# Fitting a nanobody to a DUF1311 protein

How does a binder cover exposed leucines when charged and polar side chains lie all around them? Burying hydrocarbon is generally favorable, but taking water away from a charge is costly unless a partner replaces it. That is the problem posed by this site of helices and loops on a DUF1311 domain-containing protein from Methylobacteriaceae.

Target sequence: MRRVLLASLTTLAVLAALPARAESPEGVRHAAWQACLDEAFAEQIRTTSRSFAATKAVSTCRDREEAYLGVLAGSPLLDGEDVTRIRPALVARARDRLMGERRFSAL

Starting nanobody: EVQLVESGGGLVQPGGSLRLSCAASGRISSNTPMAWYRQAPGKGRELVAGIARNGRIIYADSVKGRFTISRDNAKNTLYLQMNSLRPEDTAVYYCVALVDIANLGPGGPGGYTYYWGQGTLVTVSS

Computed backbone of the complex, before any changes:
């Protein structure tokens, strides 16, 4: 079983390859979902507003979003209520990334 | 980064008891779902006991009444008290946590992922 051991050593950079972070089943699907969003957004932004492009990207990539949530729900640690609670926050976070906003609140 | 380190495994006679511990480090909160899974030789991993996001406690039918899961949030430690052990409880026991990666730092892509410990062996045999 592969773990992300990555406490990235980020001092003086050499040409070291960084370890892959998305080797888990949930990581693979999360990455696929994010890639779908990036592609769909890029296609829309050329001819629409940023807000519309982000909304369209979320809609276009619903199946990848559901695949990711499905793997998370594959264990009993998340029930249907948990998935319902997690999904809006994840979608909002993804939309904010497409809009170019920061993904965390500063204090 | 989250790390999970299990301890407390060993050899025990049928009917005996063991207490497993899982020391968690990194950004783990009291709301982080955590669980014990086990894997017997030649078999898949199965849930033994878990504490879900809402605090709901879950046991596999095969361990109900014999095993007790608990968590000490001050120590970031998950426990599994195993009583009345049987030979079929022989397995490698893994600690698991479901962590929201977005809470691990700014600029990350966000999302939930499972972290697994390296496992601790429990052998129940005469």
């Amino acid at each position: 079983m592969r773990r992300v051991l990555l406490a990235s050593l980020t001092t003086l950079a050499v040409l070291a390859a960084l370890p892959a972070r998305a080797e888990s089943p949930e990581g693979v699907r999360h990455a696929a979902w994010q890639a779908c969003l990036d592609e769909a957004f890029a296609e829309q932004i050329r001819t629409t507003s940023r807000s519309f492009a982000a909304t369209k990207a979320v809609s276009t990539c619903r199946d990848r979003e559901e695949a990711y949530l499905g793997v998370l729900a594959g264990s009993p640690l998340l029930d249907g209520e948990d998935v319902t609670r997690i999904r809006p926050a994840l979608v909002a976070r993804a939309r904010d990334r497409l809009m170019g906003e920061r993904r965390f609140s500063a204090l | 980064e989250v790390q999970l380190v299990e301890s407390g495994g060993g050899l025990v006679q049928p009917g005996g008891s063991l207490r497993l511990s899982c020391a968690a480090s990194g950004r783990i909160s009291s709301n982080t779902p955590m669980a014990w899974y086990r894997q017997a030789p030649g078999k898949g991993r199965e849930l033994v006991a878990g504490i879900a996001r809402n605090g709901r406690i879950i046991y596999a039918d095969s361990v109900k009444g014999r095993f007790t899961i608990s968590r000490d949030n001050a120590k970031n430690t998950l426990y599994l008290q195993m009583n009345s052990l049987r030979p079929e409880d022989t397995a490698v026991y893994y600690c698991v946590a479901l962590v929201d990666i977005a809470n691990l730092g700014p600029g990350g892509p966000g999302g939930y992922t499972y972290y697994w410990g390296q496992g601790t062996l429990v052998t129940v045999s005469s």

Every structure and binding effect here is inferred by computation, not observed in an experiment. Numbering runs sequentially along each chain and follows no antibody scheme.

At the start, binder P33, A35, L47, A52, I58 and L98 surround the target's P76, L77 and L78 loop. Binder R56 pairs with target D79, and binder D100 with target R93. The end of CDR3, the third binding loop, lies against target E26, H30, Y68 and L72. Each round makes changes to the reference, the best nanobody so far.

## CDR3 and the flanking salt bridges

Round 1. Is predicted binding up, down or flat after N103D+T113Y?

Result: Up, and this becomes the reference. Binder T113 hydrogen-bonds to target S24 and E26, whereas tyrosine spreads over target R21, E26, G27 and H30 and hydrogen-bonds to the histidine. Binder position 103 has no lasting contact either way, so the ring is the likelier cause, though it is not tested alone.

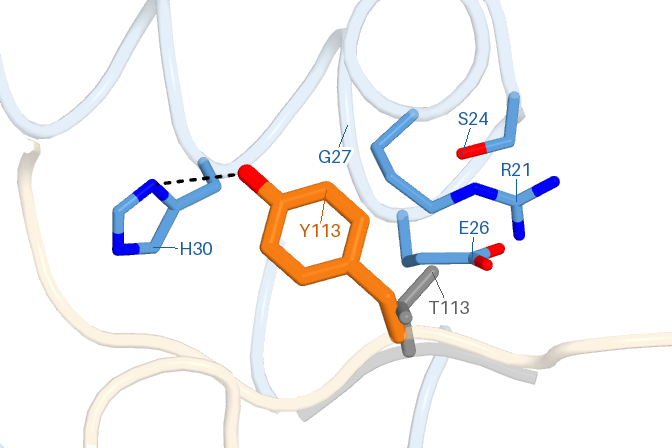
T113Y beside target R21, S24, E26, G27 and H30, with the old side chain gray, the new one orange and target residues blue. Each close-up shows one of several predicted models, with close polar atoms joined by dashes; a bond that most other predictions lack is treated as absent in the text.

Round 2. Is modelled binding gained or reduced with R56N+Y113E?

Result: Greatly reduced, and the reference stays. No reliable binding geometry emerges. Plausible causes are the loss of the positive charge facing target D79 and the replacement of a ring by an acid beside target E26.

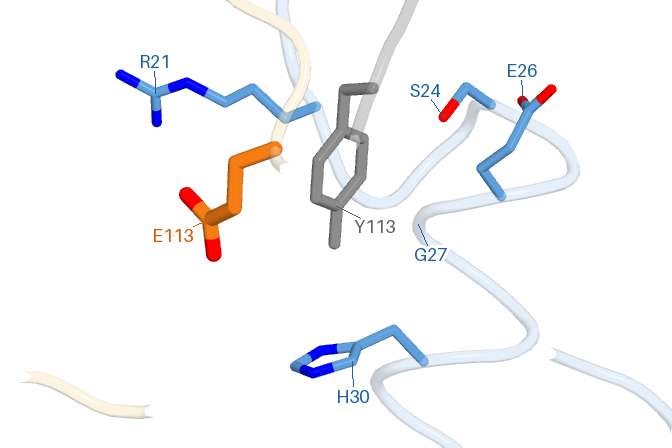
Y113E with target R21, S24, E26, G27 and H30.

Round 3. Would swapping the reference for P33I+D100E+I101V improve predicted binding?

Result: No, it is a setback. Binder I33 touches target L77 as proline does, and position 101 stays marginal. The longer E100 pairs with target R85 instead of R93, the nanobody shifts, and its R56 loses target D79. This rearrangement of charges may be the cost.

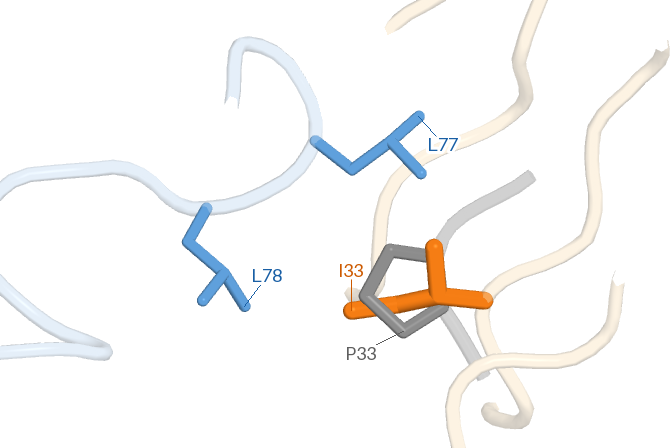
P33I with target L77 and L78.

Round 4. How does P33V+D100H+Y112L fare against the reference?

Result: It is predicted to fare far worse, with no dependable placement on the target. The changes remove the acid paired with target R93, the ring against target L72, I86 and L90, and the proline on target L77. Their effects cannot be separated.

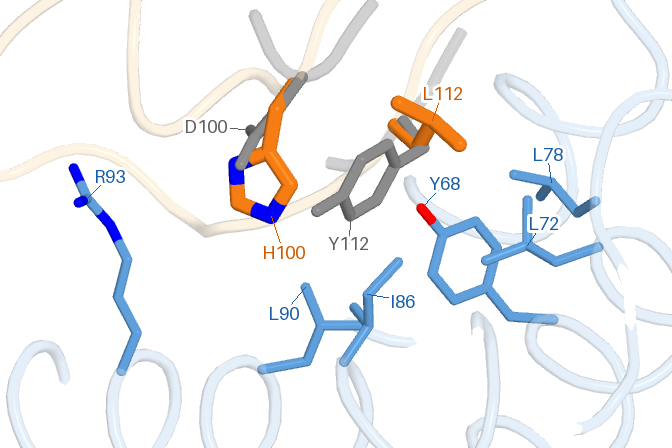
Y112L and D100H with target Y68, L72, L78, I86, L90 and R93.

## Around the target's leucine loop

Round 5. Up, down or flat: where does computed binding go after L98H+Y113S+Y114M?

Result: Down. Binder H98 keeps target L78 and adds L77 and a hydrogen bond to S75. However, S113 gives up the ring's broad packing, and M114 loses the hydrogen bonds to target S75 and the L72 backbone. The nanobody moves and its salt bridges switch partners. The losses apparently outweigh the additions.

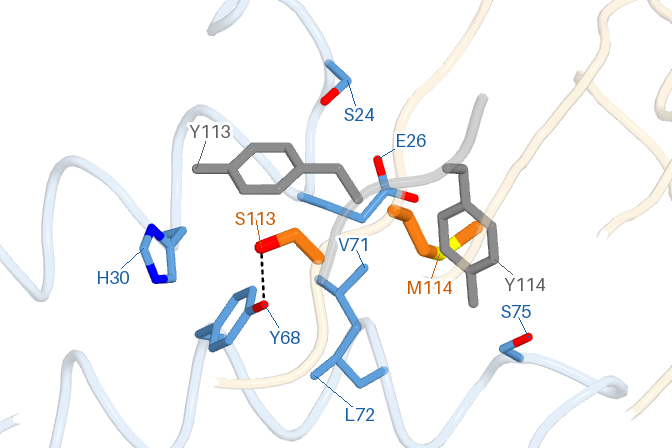
Y114M and Y113S with target S24, E26, H30, Y68, V71, L72 and S75.

Round 6. Is binding expected to be gained or reduced with G50D+D100P+A102S?

Result: Sharply reduced, and the complex cannot be modelled with confidence. Binder D100 and A102 both meet target R93 in the reference, and proline cannot supply the salt bridge. G50D may also crowd a charge against the nonpolar target L77.

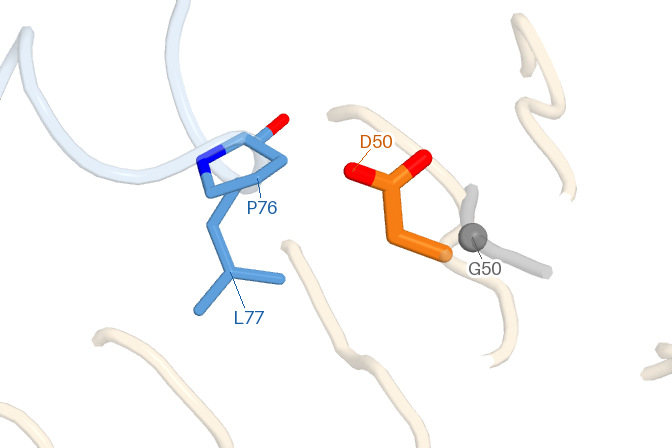
G50D with target P76 and L77.

Round 7. Would adopting I51L+G111A improve modelled binding?

Result: No, it is a lateral move, and the reference stays. Either residue at binder position 51 only grazes target L77, while A111 settles against target H30. Small gains and losses elsewhere seem to cancel.

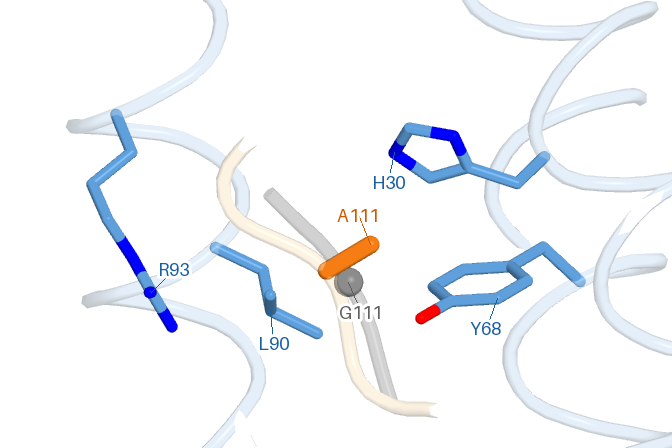
G111A with target H30, Y68, L90 and R93.

Round 8. How does P33M+R53Y compare with the reference?

Result: It fares better in the prediction, and both changes carry forward. Binder M33 reaches target L78 as well as L77. Where R53 rests on target L78 and I86, Y53 covers target D82, R85 and I86, and binder R56 gains a salt bridge to that aspartate. A neutral ring may suit this mixed surface better than a positive charge near target R85.

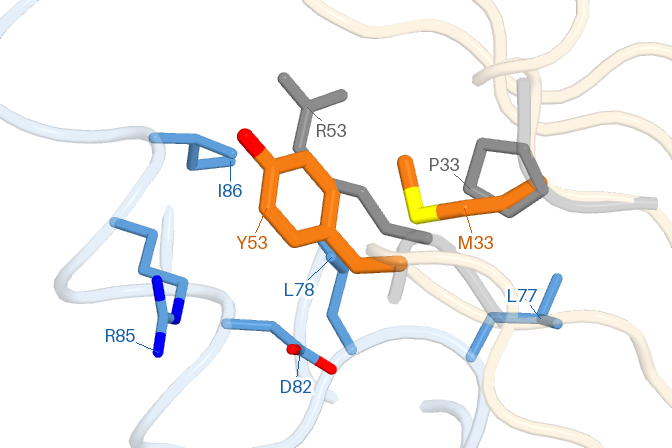
R53Y and P33M with target L77, L78, D82, R85 and I86.

## CDR2 and the CDR3 tyrosines

Round 9. Is predicted binding up, down or flat after Y53G+Y113T?

Result: Down. Glycine abandons the packing on target D82, R85 and I86. Threonine hydrogen-bonds to target E26 but no longer spans the patch from R21 to H30. Both changes shrink the covered surface, which probably explains the decline.

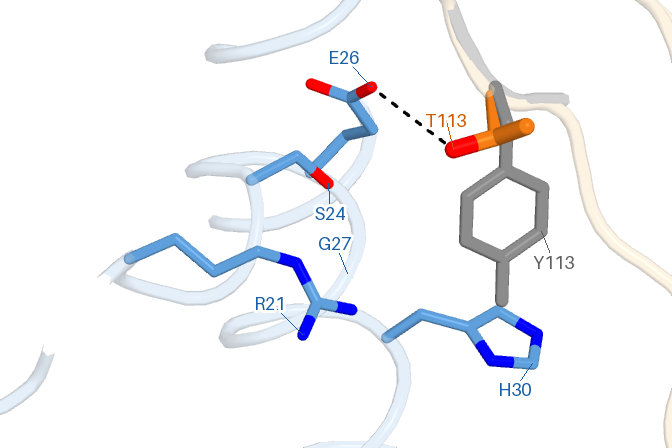
Y113T with target R21, S24, E26, G27 and H30.

Round 10. Is computed binding gained or reduced with Y53L+Y112F+Y113T?

Result: Much reduced. Binder L53 retains only target D82, and T113 hardly reaches target E26. Binder F112 preserves the tyrosine's packing and backbone hydrogen bond, although neighboring Y114 loses its bond to target L72. The contacts do not clearly explain why the drop exceeds that of round 9.

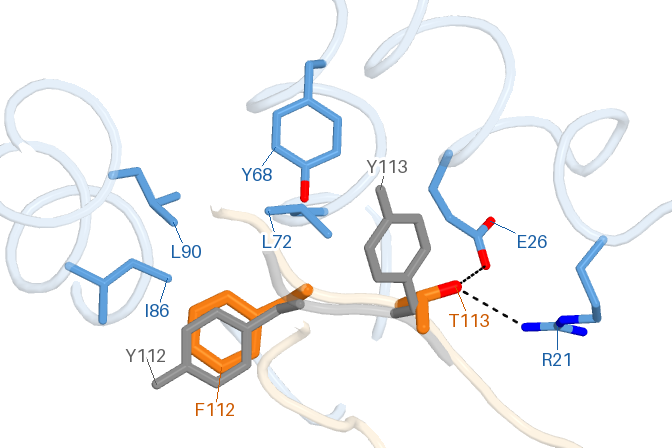
Y112F and Y113T with target R21, E26, Y68, L72, I86 and L90, the old binder overlaid on the new pose.

Round 11. Would replacing the reference with Y53F+Y114K improve expected binding?

Result: No, it is a large setback. Binder F53 keeps target D82 and I86 and adds L78 and a backbone bond to L77. Binder K114 forms a salt bridge with target E26 but forfeits the hydrogen bonds to target L72 and S75. The nanobody shifts, loosening its Y113. A new charge pair seems a poor substitute for the tyrosine's fit.

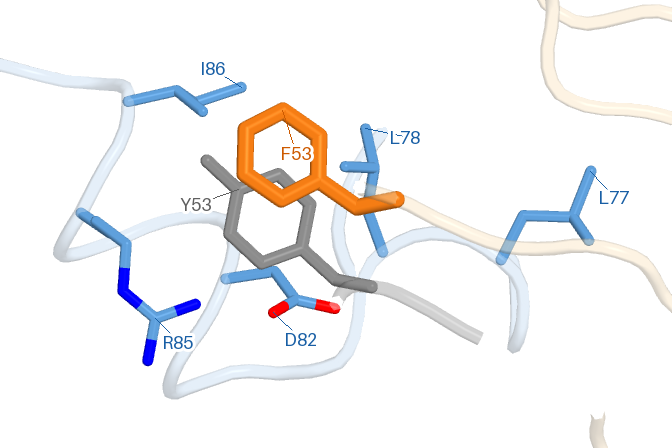
Y53F with target L77, L78, D82, R85 and I86.

Round 12. How does Y112F+Y114D fare against the target?

Result: It is predicted to fare far worse than the reference. Binder F112 again keeps its contacts. Binder D114 trades the tyrosine's interactions for a hydrogen bond to target S24 and sits close to the like-charged target E26. Repulsion may contribute to the accompanying shift, in which binder Y113 loses target R21 and E26.

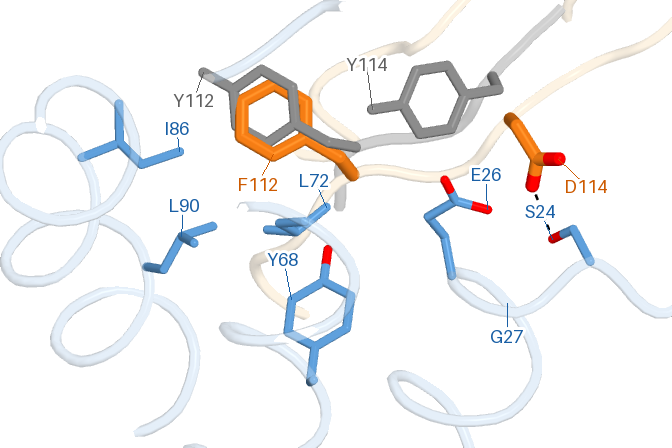
Y112F and Y114D with target S24, E26, G27, Y68, L72, I86 and L90.

Round 13. Up, down or flat: what happens to modelled binding after Y53W+G110I?

Result: Far down. Binder W53 meets the same partners as tyrosine, and I110 keeps its backbone bond to target H30 while adding target R93 and R97. Binder E1 loses its salt bridge to target R21, and binder P109 leaves target H30. These losses hardly explain so large a fall; strain from the added bulk is one possibility.

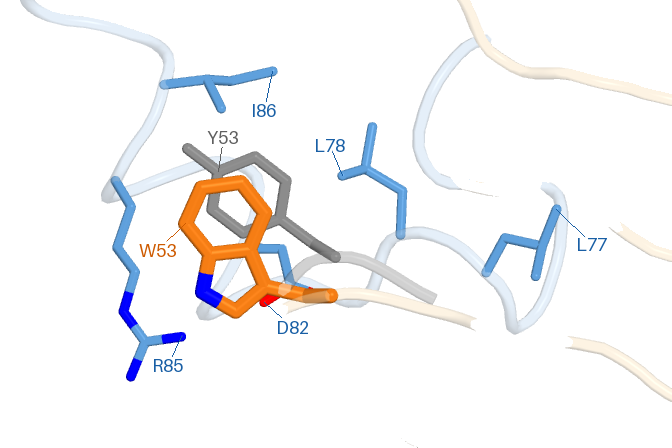
Y53W with target L77, L78, D82, R85 and I86.

Round 14. Is predicted binding gained or reduced with Y113W+Y115Q?

Result: Reduced. Tryptophan keeps target R21 and E26 but loses G27 and H30, including the hydrogen bond. Binder position 115 loses only a faint touch on target R21. This suggests that shape and hydrogen bonding matter more than ring size at binder position 113.

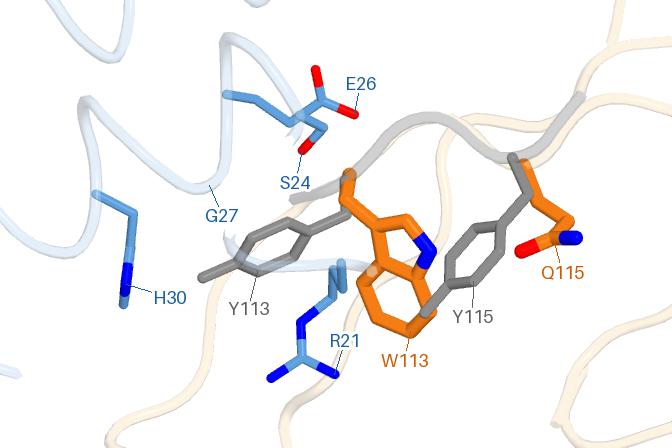
Y113W and Y115Q with target R21, S24, E26, G27 and H30.

Round 15. Would switching to R56Y+Y112I improve computed binding?

Result: No, it is a step back. Binder Y56 finds no stable partner in place of the salt bridges to target D79 and D82. Binder I112 keeps the backbone bond to target Y68 and the packing on L72 and L90, but exchanges target I86 for L107. Either change could be responsible.

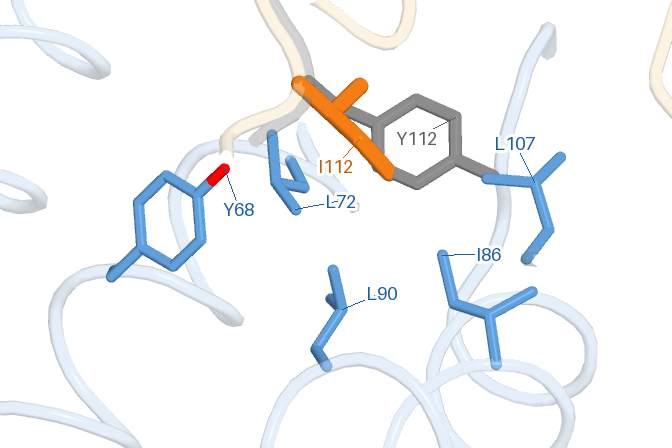
Y112I with target Y68, L72, I86, L90 and L107.

## CDR1 and the length of CDR3

Round 16. How does M33P+I101N compare with the reference?

Result: It is predicted to fare better and becomes the reference. The restored proline touches target L77 but not L78, and N101 largely withdraws from target R21, against which binder Y115 now rests. Binder Y53 loses target R85. The contacts offer no clear explanation, but methionine is evidently dispensable in this combination.

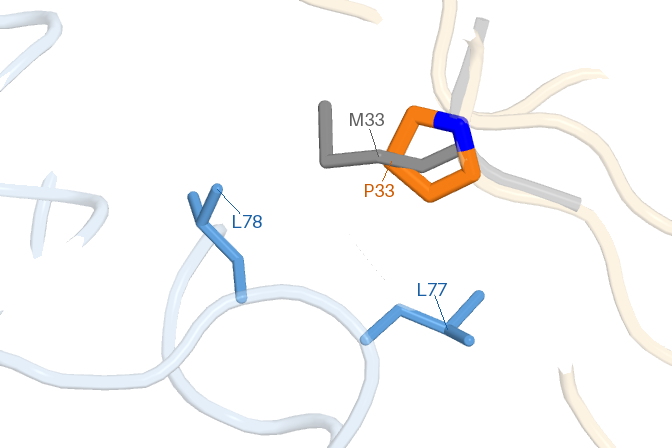
M33P with target L77 and L78.

Round 17. Is expected binding up, down or flat after Y112F+Y114D on this reference?

Result: Far down, as in round 12. Binder F112 exchanges target L90 for L107, while D114 loses the tyrosine's hydrogen bonds and again faces target E26. The nanobody shifts. Repulsion remains plausible, although the repeated pair does not clear F112 of blame.

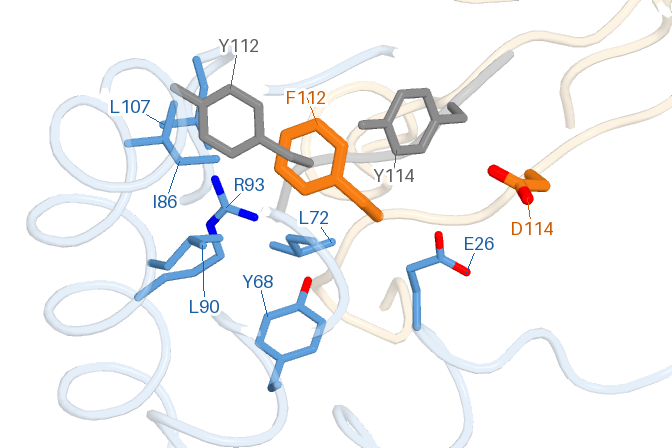
Y112F and Y114D with target E26, Y68, L72, I86, L90, R93 and L107.

Round 18. Is modelled binding gained or reduced with D100Q+G111L?

Result: Heavily reduced. Binder Q100 holds target R93 by a hydrogen bond in place of a salt bridge, and binder D103 takes over the charge pairing. Leucine presses on target H30, whose hydrogen bond moves from binder G110 to G107 and P109, while binder Y113 loses target E26 and G27. The loop appears to rearrange unfavorably.

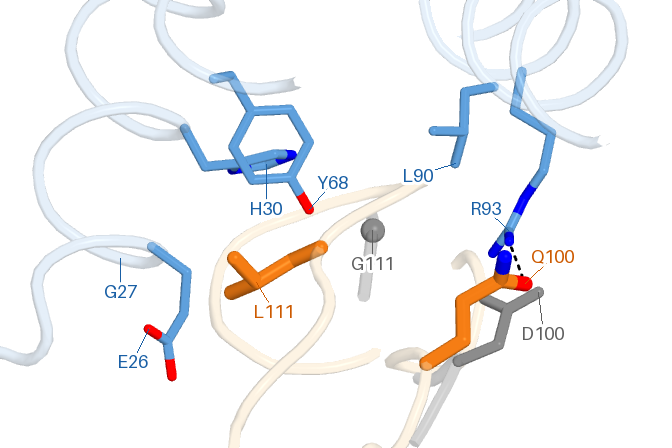
G111L and D100Q with target E26, G27, H30, Y68, L90 and R93.

Round 19. Would swapping the reference for L98Y+L104G+G108R improve predicted binding?

Result: Yes, and all three changes are kept. Binder L98 touches only target L78, whereas tyrosine also reaches target E26, S75 and L77 and hydrogen-bonds to the glutamate. The nanobody repositions: its Y112 trades target L90 for L78, its I58 leaves target P76, and its G110 releases target H30. Binder G104 and R108 make no lasting contact, so Y98 is the likeliest contributor, though they may influence loop shape.

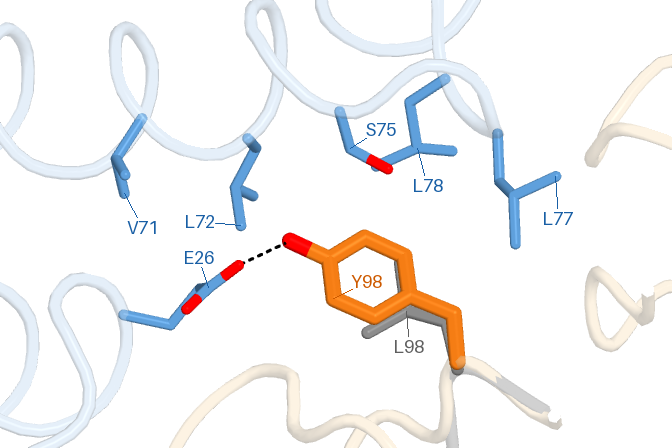
L98Y with target E26, V71, L72, S75, L77 and L78, the old binder overlaid on the new pose.

## The whole interface

The best design is that of round 19, predicted to bind far better than the start and with a confidently modelled interface. It carries R53Y+L98Y+I101N+N103D+L104G+G108R+T113Y.

Final nanobody: EVQLVESGGGLVQPGGSLRLSCAASGRISSNTPMAWYRQAPGKGRELVAGIAYNGRIIYADSVKGRFTISRDNAKNTLYLQMNSLRPEDTAVYYCVAYVDNADGGPGRPGGYYYYWGQGTLVTVSS

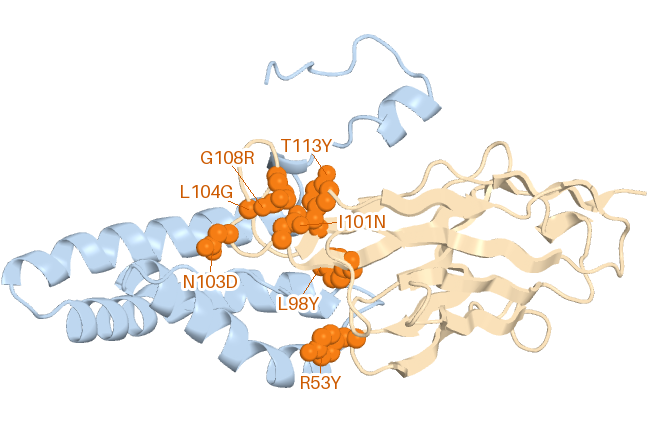
The final complex, with the target pale blue, the binder pale orange and side chains that differ from the start as orange spheres.

The predictions favor nonpolar cover for target P76 and L77, supplied by binder P33, A35, L47 and A52. Where the surface mixes hydrocarbon with polar groups, they favor tyrosine. Binder Y53 lies on target L78, D82 and I86, binder Y98 links target E26 to the leucine loop, binder Y112 meets target L72, L78 and I86, and binder Y114 hydrogen-bonds to target S75. Binder Y113 is not among the final model's main contacts, yet every earlier variant replacing it does worse. The preferred charges are binder R56 opposite target D79 and binder D100 opposite target R93.

The predictions disfavor acids at binder positions 113 and 114 near target E26, disruption of either salt bridge, tryptophan at binder 53 or 113, and bulky replacements for binder G110 or G111, although alanine at 111 appears tolerated. Because every round combines changes, these preferences are inferences. Together they point to a binder with well-fitted tyrosines, complementary charges on the flanks and small residues just before the tyrosines at the end of CDR3.